Designing a minibinder against an archaeal tRNA synthetase SAD domain protein

The target, an archaeal threonyl/alanyl tRNA synthetase SAD domain-containing protein: MKPNEGRLQTGEHILAKILENKIINCKVRIAKFFSDYGEVEFLTTYDLRKIPLEDLNFEINKIVKSNLNVNIQIFNKMEIKDFEKLRVNKELEKIRIVSIGDFDSRPCGDPHINKTLEIGNFYVEKIKRVGNNRYRITFRVE

The starting minibinder, 86 residues long: NMTFREMYELHRHKLYEQYGEEMAPAFNRMVDGIEAIGVSNFDKMSEEEKRAALKELGGGKFNDEQIDGILFIFEAIIHKYLRQQQ

Predicted complex (target, then binder):
């Protein structure tokens, strides 16, 4: 694992949950991760560029500072309630779920930190429209 | 460690959801093409070169906006693959 990967990955999950809670038809597509920043794409009919970055970053930091436990569990698909609604390859027999306290649970096969406080300084730098109903958000760690 | 194709398999549902499962032969050609070039070599190509390669491998079935979106997904998969190699 690269030094910042867990910070970026867990921060991205927090960002994704915040936006999905705020905006009914918003869902994450996929993210790219670099050494100290990442890019995540969302599909939504809402213009994400209208969200003030300061407000978004305040909400993210509030979750970071709550120091929630990050728990990783592997489930058989039969153990998952509403498995058919889960956005995964449905041919998988085992699903890795990353949970951030009671705040978020989602499939993810990537490395994470153990507690949200370990994310440190994470912030959204830019929101860009990159296609019809497609937005790309750049996020960074200090 | 997963092979590149195995990493693609984990994430191909994102392509299917957006572009249709019937496009799987085109995505498979893209995977084959990336492997033939070498995953690291493909990753080092310019964005314009990557888009051109995927457009050709897709058999002309995708417009430029779609190619941009497909490329972003493949780059994310490539980055996951290459990071496990380190």
């Amino acid at each position: 694992m690269k030094p910042n990967e867990g910070r970026l990955q867990t921060g991205e999950h927090i960002l994704a949950k915040i936006l999905e809670n705020k905006i009914i038809n918003c869902k994450v597509r996929i993210a790219k991760f670099f050494s100290d920043y990442g890019e995540v794409e969302f599909l939504t009919t809402y213009d994400l560029r209208k969200i003030p970055l300061e407000d978004l970053n305040f909400e993210i930091n509030k979750i970071v500072k709550s120091n929630l436990n990050v728990n990783i569990q592997i489930f058989n698909k039969m153990e998952i309630k509403d498995f058919e609604k889960l956005r995964v390859n449905k041919e998988l027999e085992k699903i890795r779920i990353v949970s951030i306290g009671d705040f978020d649970s989602r499939p993810c096969g990537d490395p994470h930190i153990n507690k949200t406080l370990e994310i440190g300084n994470f912030y959204v730098e830019k929101i860009k429209r990159v296609g019809n109903n497609r937005y790309r958000i750049t996020f960074r760690v200090e | 460690n997963m092979t590149f194709r195995e990493m693609y398999e984990l994430h191909r549902h994102k392509l299917y959801e957006q572009y249709g499962e019937e496009m799987a032969p085109a995505f498979n050609r893209m995977v084959d093409g990336i492997e033939a070039i070498g995953v690291s070599n493909f990753d080092k190509m310019s964005e314009e070169e990557k888009r051109a390669a995927l457009k050709e491998l897709g058999g002309g079935k995708f417009n430029d906006e779609q190619i941009d979106g497909i490329l972003f997904i493949f780059e994310a998969i490539i980055h996951k693959y290459l990071r496990q190699q380190q």

The site centred on target strands carrying Ile30 amid charged residues, including Arg29, Lys32, Glu39, Glu41, Arg134 and Arg136. The binder's fifth helix lay across these strands and reached target Glu5 and Asp110, while its first helix met Arg29, Ile30 and the target loop from Arg87 to Leu92. Nothing here was measured, as every structure was computed and every binding outcome inferred from those models. Each round modified the incumbent, meaning the best design so far.

Round 1 combined K14W and F72K, and predicted binding was far weaker. Binder Lys14 and Phe72 had both rested against target Ile30, with Phe72 also touching Lys32, Glu39, Glu41 and Arg136. The variant could not be placed reliably on the target. Losing that well-surrounded ring was a plausible cause, though the two replacements were not separated.

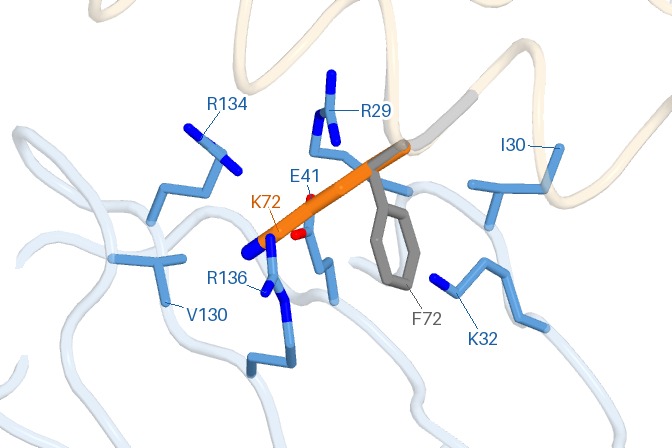
F72K laid onto the earlier pose, with the old side chain gray, the new one orange and target residues, including Ile30, Lys32 and Glu41, blue. Dashes in these pictures mark polar contacts in a single prediction; the text follows the consensus of the predictions, so the two can differ.

Round 2 tried E9K, which was predicted to boost binding and joined the incumbent. Binder position 9 kept its backbone hydrogen bond to target Asn89, while binder Gln86 lost a hydrogen bond to target Lys2. These contacts did not explain the gain.

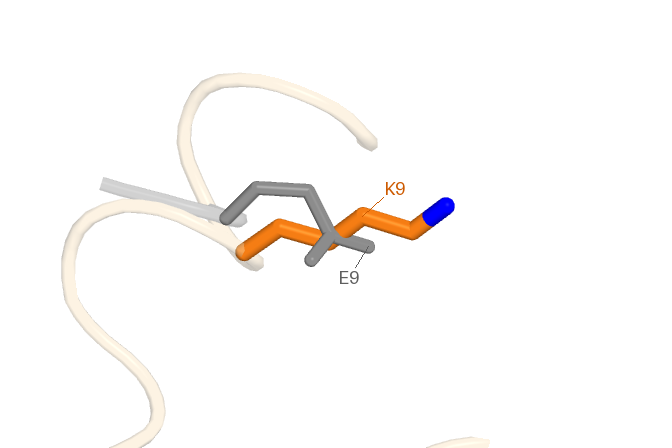
E9K, with no target residue near enough to be drawn.

In round 3, R83Y was predicted to destabilize the complex severely. Binder Arg83 had formed salt bridges with target Glu5 and Asp110. With tyrosine, the binder settled in a different arrangement, its new ring against target Lys62. A neutral side chain cannot form those charge pairs, which may have anchored this end of the helix.

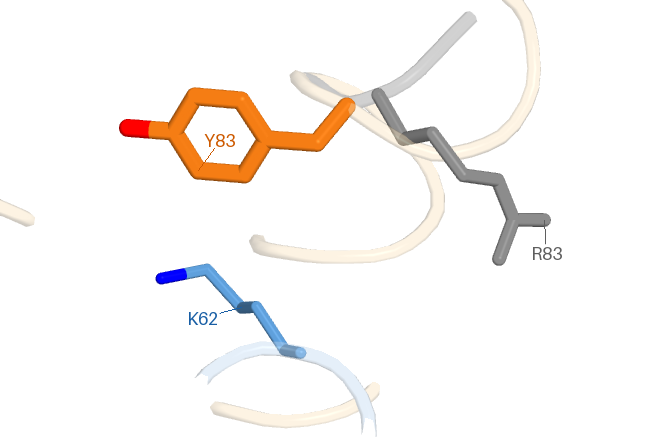
R83Y beside target Lys62, with the old binder laid onto the new pose.

Round 4 paired G69H with I73F, and predicted binding weakened. Binder Gly69 had hydrogen bonded through its backbone to target Arg29, and binder Ile73 had touched Arg29 and Ile30. The histidine leaned on target Arg134 instead, and the phenylalanine kept only Ile30. Added bulk may have disturbed the fit around Arg29, but neither replacement could be blamed individually.

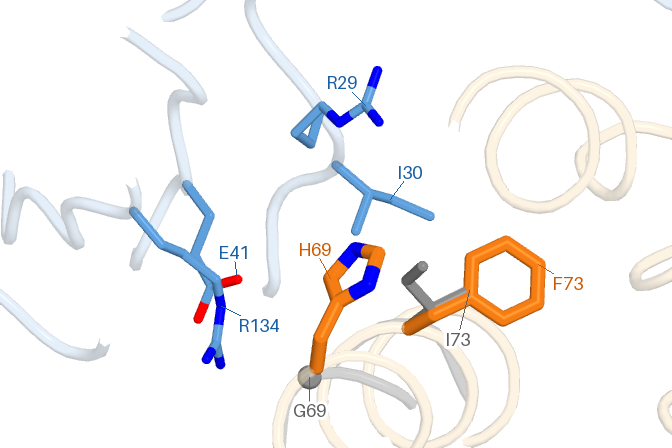
G69H and I73F with target Arg29, Ile30, Glu41 and Arg134.

Round 5 brought H13M and F72P, together predicted to diminish binding greatly. Binder His13 had gripped target Arg87, Val88 and Asn89, while binder Phe72 covered the strands. No dependable bound arrangement remained. Methionine lacks histidine's hydrogen-bonding ring and proline tends to break helices, so either could have contributed.

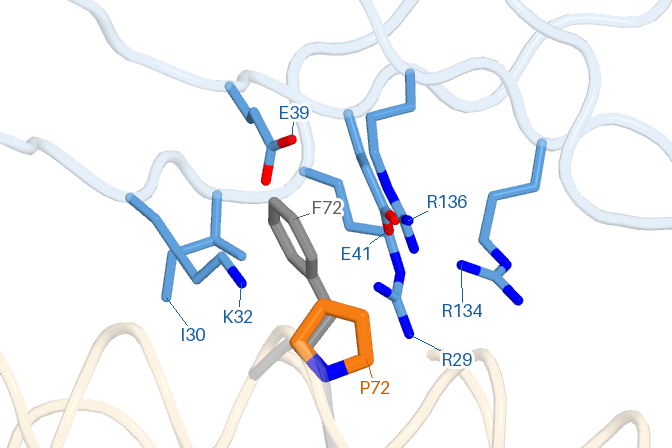
F72P laid onto the earlier pose, near target Ile30, Lys32, Glu39, Glu41 and Arg136.

With H13Y in round 6, predicted binding was stronger, and the variant became the incumbent. Binder His13 had hydrogen bonded to the backbone of target Arg87 and Asn89. Tyrosine gave up those bonds in this model but lay along Arg87 as well as Val88 and Asn89, suggesting that the larger ring covered the loop better.

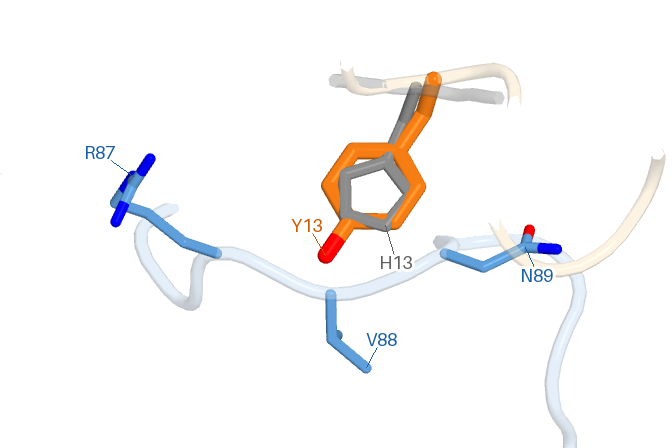
H13Y against target Arg87, Val88 and Asn89.

Round 7 tested L10N, which was predicted to be tolerated without improving on the incumbent. Binder position 10 exchanged nonpolar contact with target Leu92 for a hydrogen bond to Asn89. Binder Lys9 and Tyr13 both let go of Asn89, and binder Arg83 lost its salt bridge to target Asp110, so gains and losses may have cancelled.

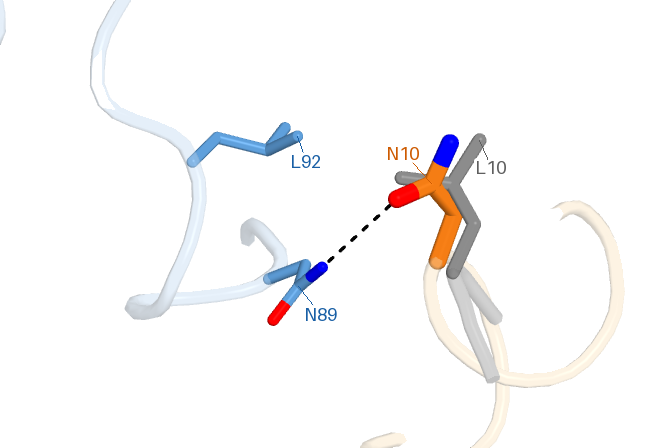
L10N with target Asn89 and Leu92.

Round 8 made L10K, a replacement predicted to be damaging. Where leucine had nestled against target Leu92, lysine only grazed Asn89, apparently offering little in exchange. Binder Lys14 gained a hydrogen bond to the backbone of target Arg29 but also approached the similarly charged target Arg87.

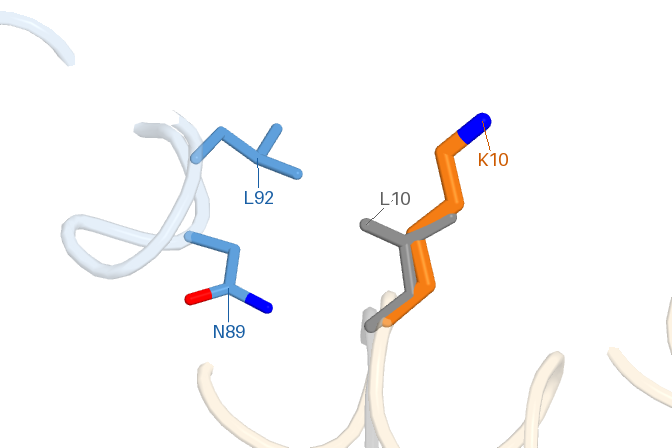
L10K with target Asn89 and Leu92.

In round 9, E65D left predicted binding about the same and was not kept. Like glutamate, aspartate touched target Gly131, hydrogen bonded to the backbone of Asn132 and used its own backbone to bond with Arg134. The shorter acid seemed sufficient for this loop.

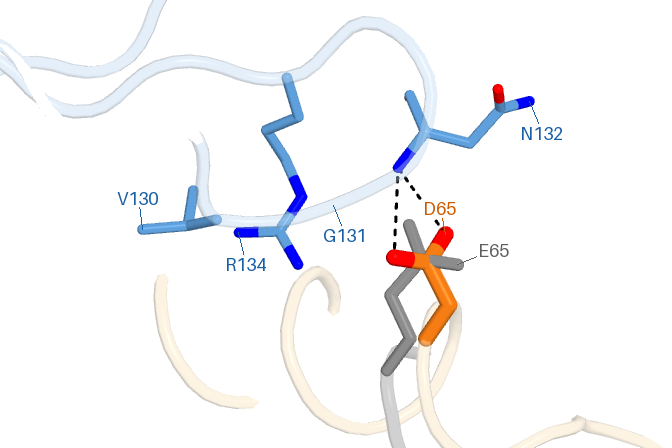
E65D beside target Val130, Gly131, Asn132 and Arg134.

Round 10 combined Y19H and F72E, and predicted binding fell sharply. Binder Tyr19 had hydrogen bonded to target Arg29, and binder Phe72 had spanned the strands, but the variant found no convincing position. An acid in place of the ring would sacrifice packing and could repel target Glu39 and Glu41, although this round did not isolate that effect.

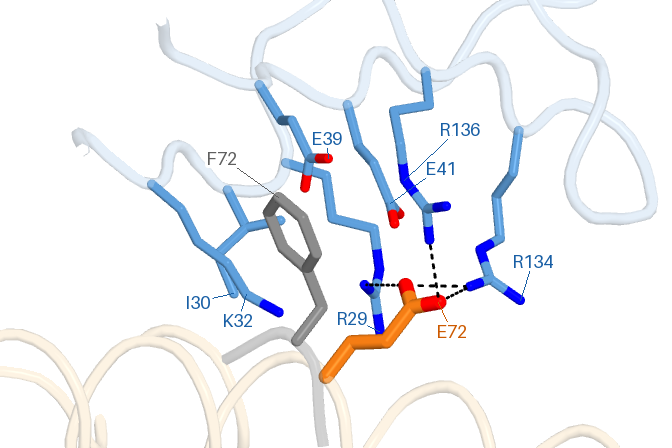
F72E with target residues including Ile30, Lys32, Glu39, Glu41 and Arg136.

Y19E, in round 11, was predicted to be tolerated, and the incumbent stayed. The hydrogen bond from binder Tyr19 to target Arg29 disappeared, and glutamate found no lasting partner. That bond therefore looked dispensable, which cast more suspicion on F72E in the previous round.

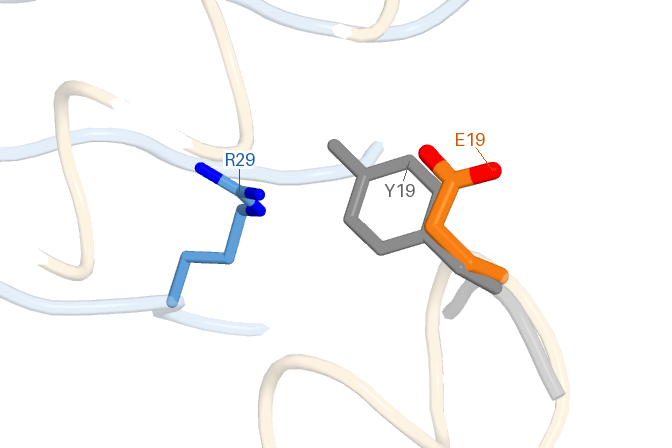
Y19E near target Arg29.

Round 12 tried K55R, with essentially no change in predicted binding, and it was not carried forward. Binder position 55 sat in the fourth helix, where neither lysine nor arginine engaged the target consistently.

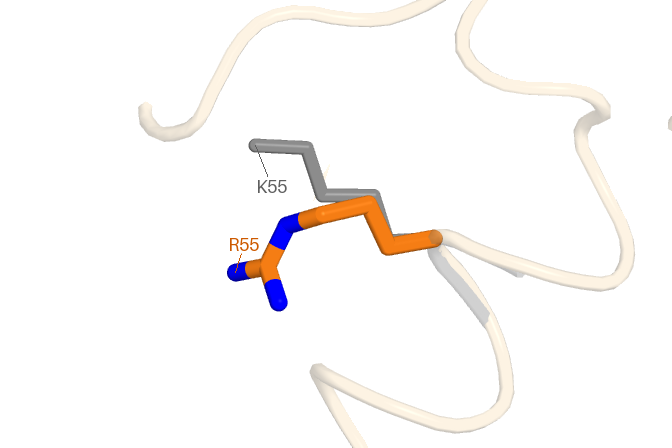
K55R, with no target residue close enough to appear.

Round 13 joined L10S to R83L, and the pair was predicted to diminish binding. Binder Ser10 lost leucine's contact with target Leu92 and merely brushed Asn89. Binder Leu83 touched target Lys2, giving up arginine's salt bridges to Glu5 and Asp110 and its contact with Pro111. Either loss could have mattered.

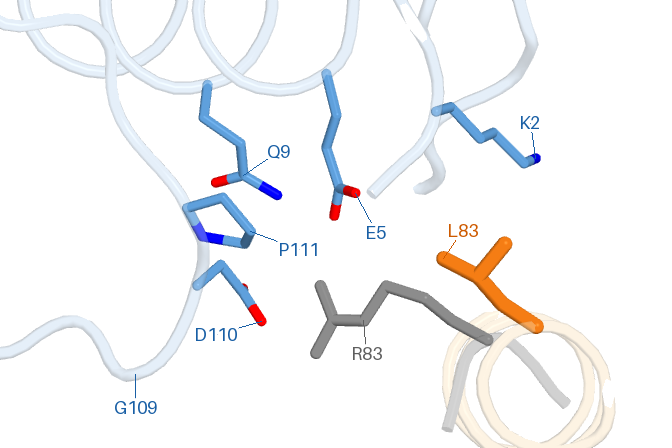
R83L with target residues including Lys2, Glu5, Asp110 and Pro111.

In round 14, L10E gave weaker predicted binding. Glutamate made only glancing contact with target Asn89 and Leu92, while binder Lys9 lost its bond to Asn89 and binder Arg83 parted from target Asp110 and Pro111. Since both charges had fared poorly at position 10, the likelier problem was losing leucine's packing without gaining asparagine's hydrogen bond.

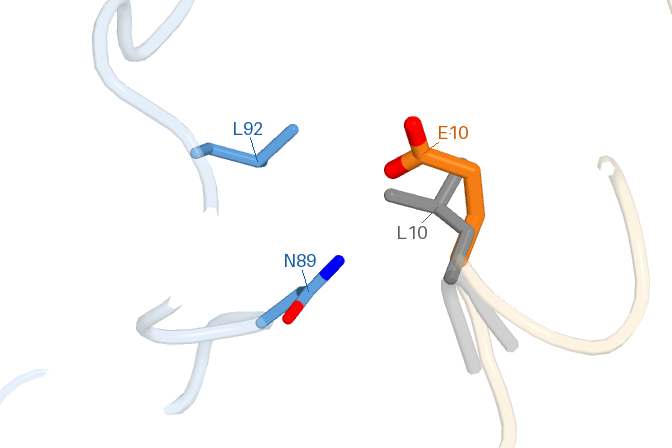
L10E with target Asn89 and Leu92.

Round 15 introduced K80E, which was predicted to destabilize the complex. Binder Lys80 had formed a salt bridge with target Asp110. The replacement put two negative charges side by side, presumably turning attraction into repulsion.

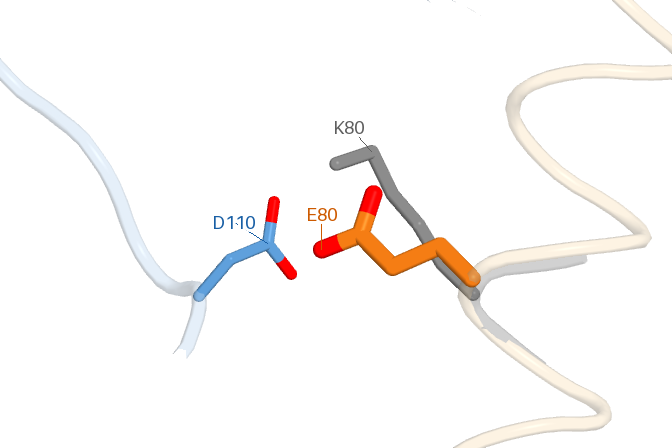
K80E opposite target Asp110.

Round 16 combined L10N and Q18E, a pair predicted to be advantageous, and both entered the incumbent. Binder Asn10 again hydrogen bonded to target Asn89. Binder position 18 stayed against target Leu43 and traded its hydrogen bond with Arg29 for packing and a salt bridge, while binder His11 gained contact with target Ile30. Because L10N alone had been neutral in the same background, the gain pointed to Q18E, probably through the new charge pair.

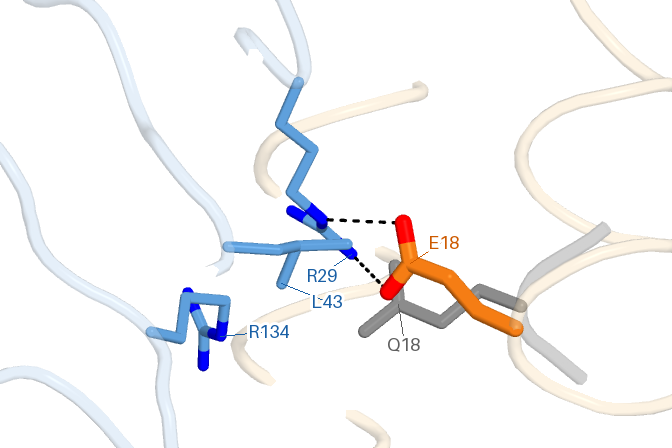
Q18E with target Arg29, Leu43 and Arg134.

Round 17 made K14F and F72Y, which left predicted binding about level and the incumbent in place. Binder Phe14 lay against target Arg29 and Ile30, as lysine had. Binder Tyr72 preserved most of phenylalanine's packing and hydrogen bonded to target Glu39, though binder Tyr13 and Tyr19 lost hydrogen bonds. Set beside the lysine, proline and glutamate variants, this suggested that position 72 needed an aromatic ring.

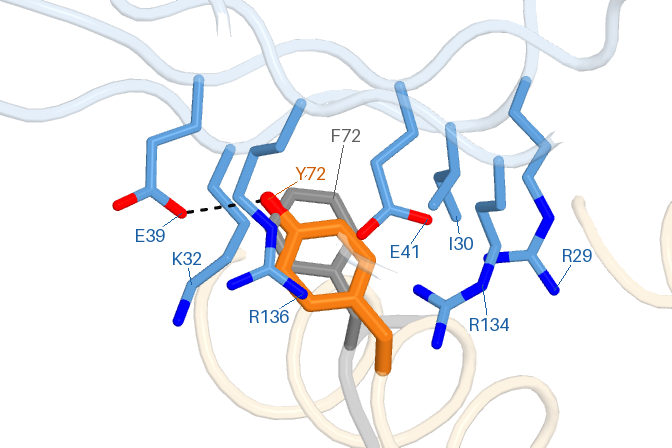
F72Y among target residues including Ile30, Lys32, Glu39, Glu41 and Arg136.

In round 18, Y13N was predicted to weaken binding. In the incumbent, binder Tyr13 rested on target Arg87 and Val88 and hydrogen bonded to the Arg87 backbone. Asparagine scarcely reached either residue, and binder Glu17 lost its salt bridge to Arg87. A small polar side chain was probably too short to hold this loop.

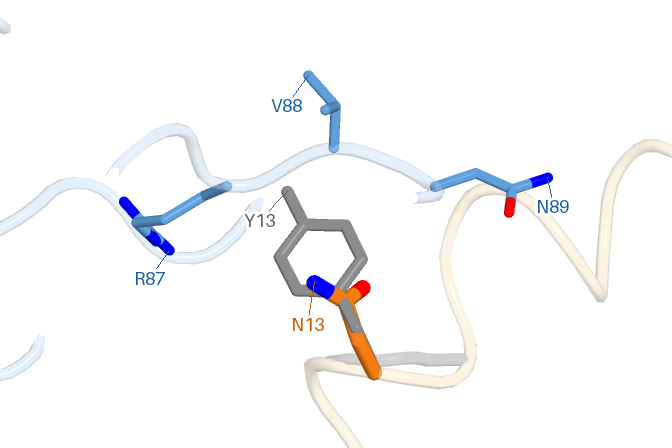
Y13N beside target Arg87, Val88 and Asn89.

The best design overall came from round 16. It carried E9K, L10N, H13Y and Q18E, and its predicted binding was far stronger than the starting design's, with a confidently modelled interface.

Its sequence: NMTFREMYKNHRYKLYEEYGEEMAPAFNRMVDGIEAIGVSNFDKMSEEEKRAALKELGGGKFNDEQIDGILFIFEAIIHKYLRQQQ

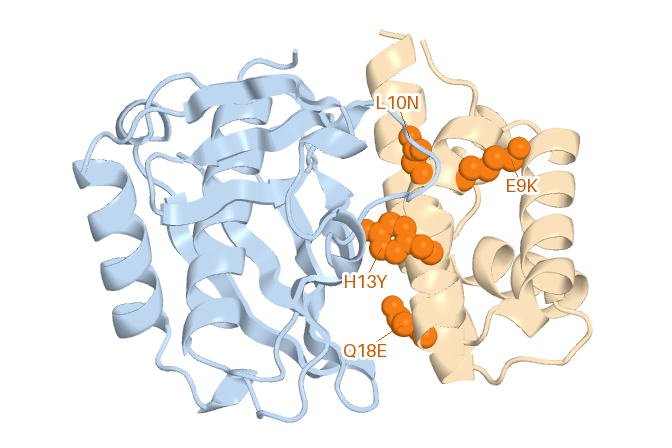
The whole final complex, with the target pale blue, the binder pale orange and the side chains that differ from the start as orange spheres.

On the binder's fifth helix, the predictions favored phenylalanine or tyrosine at position 72, covering target Ile30 and its charged neighbours, although that position was never changed alone. They also favored positive Lys80 and Arg83 facing target Asp110 and Glu5, and keeping Gly69 and Ile73 beside target Arg29. Either acid served at binder position 65. Binder Asp68 paired with target Arg134 and Arg136, and binder Glu75 with target Lys32, but neither was varied.

On the first helix, the predictions favored tyrosine at 13 against the target's Arg87 loop, glutamate at 18 opposite target Arg29 and, for unclear reasons, lysine over glutamate at 9. Binder position 10 accepted leucine against target Leu92 or asparagine bonded to Asn89. The models argued against lysine or glutamate at 10, a short side chain at 13, an acid at 80, removing the charge at 83, enlarging 69 and 73 together, and giving up the ring at 72.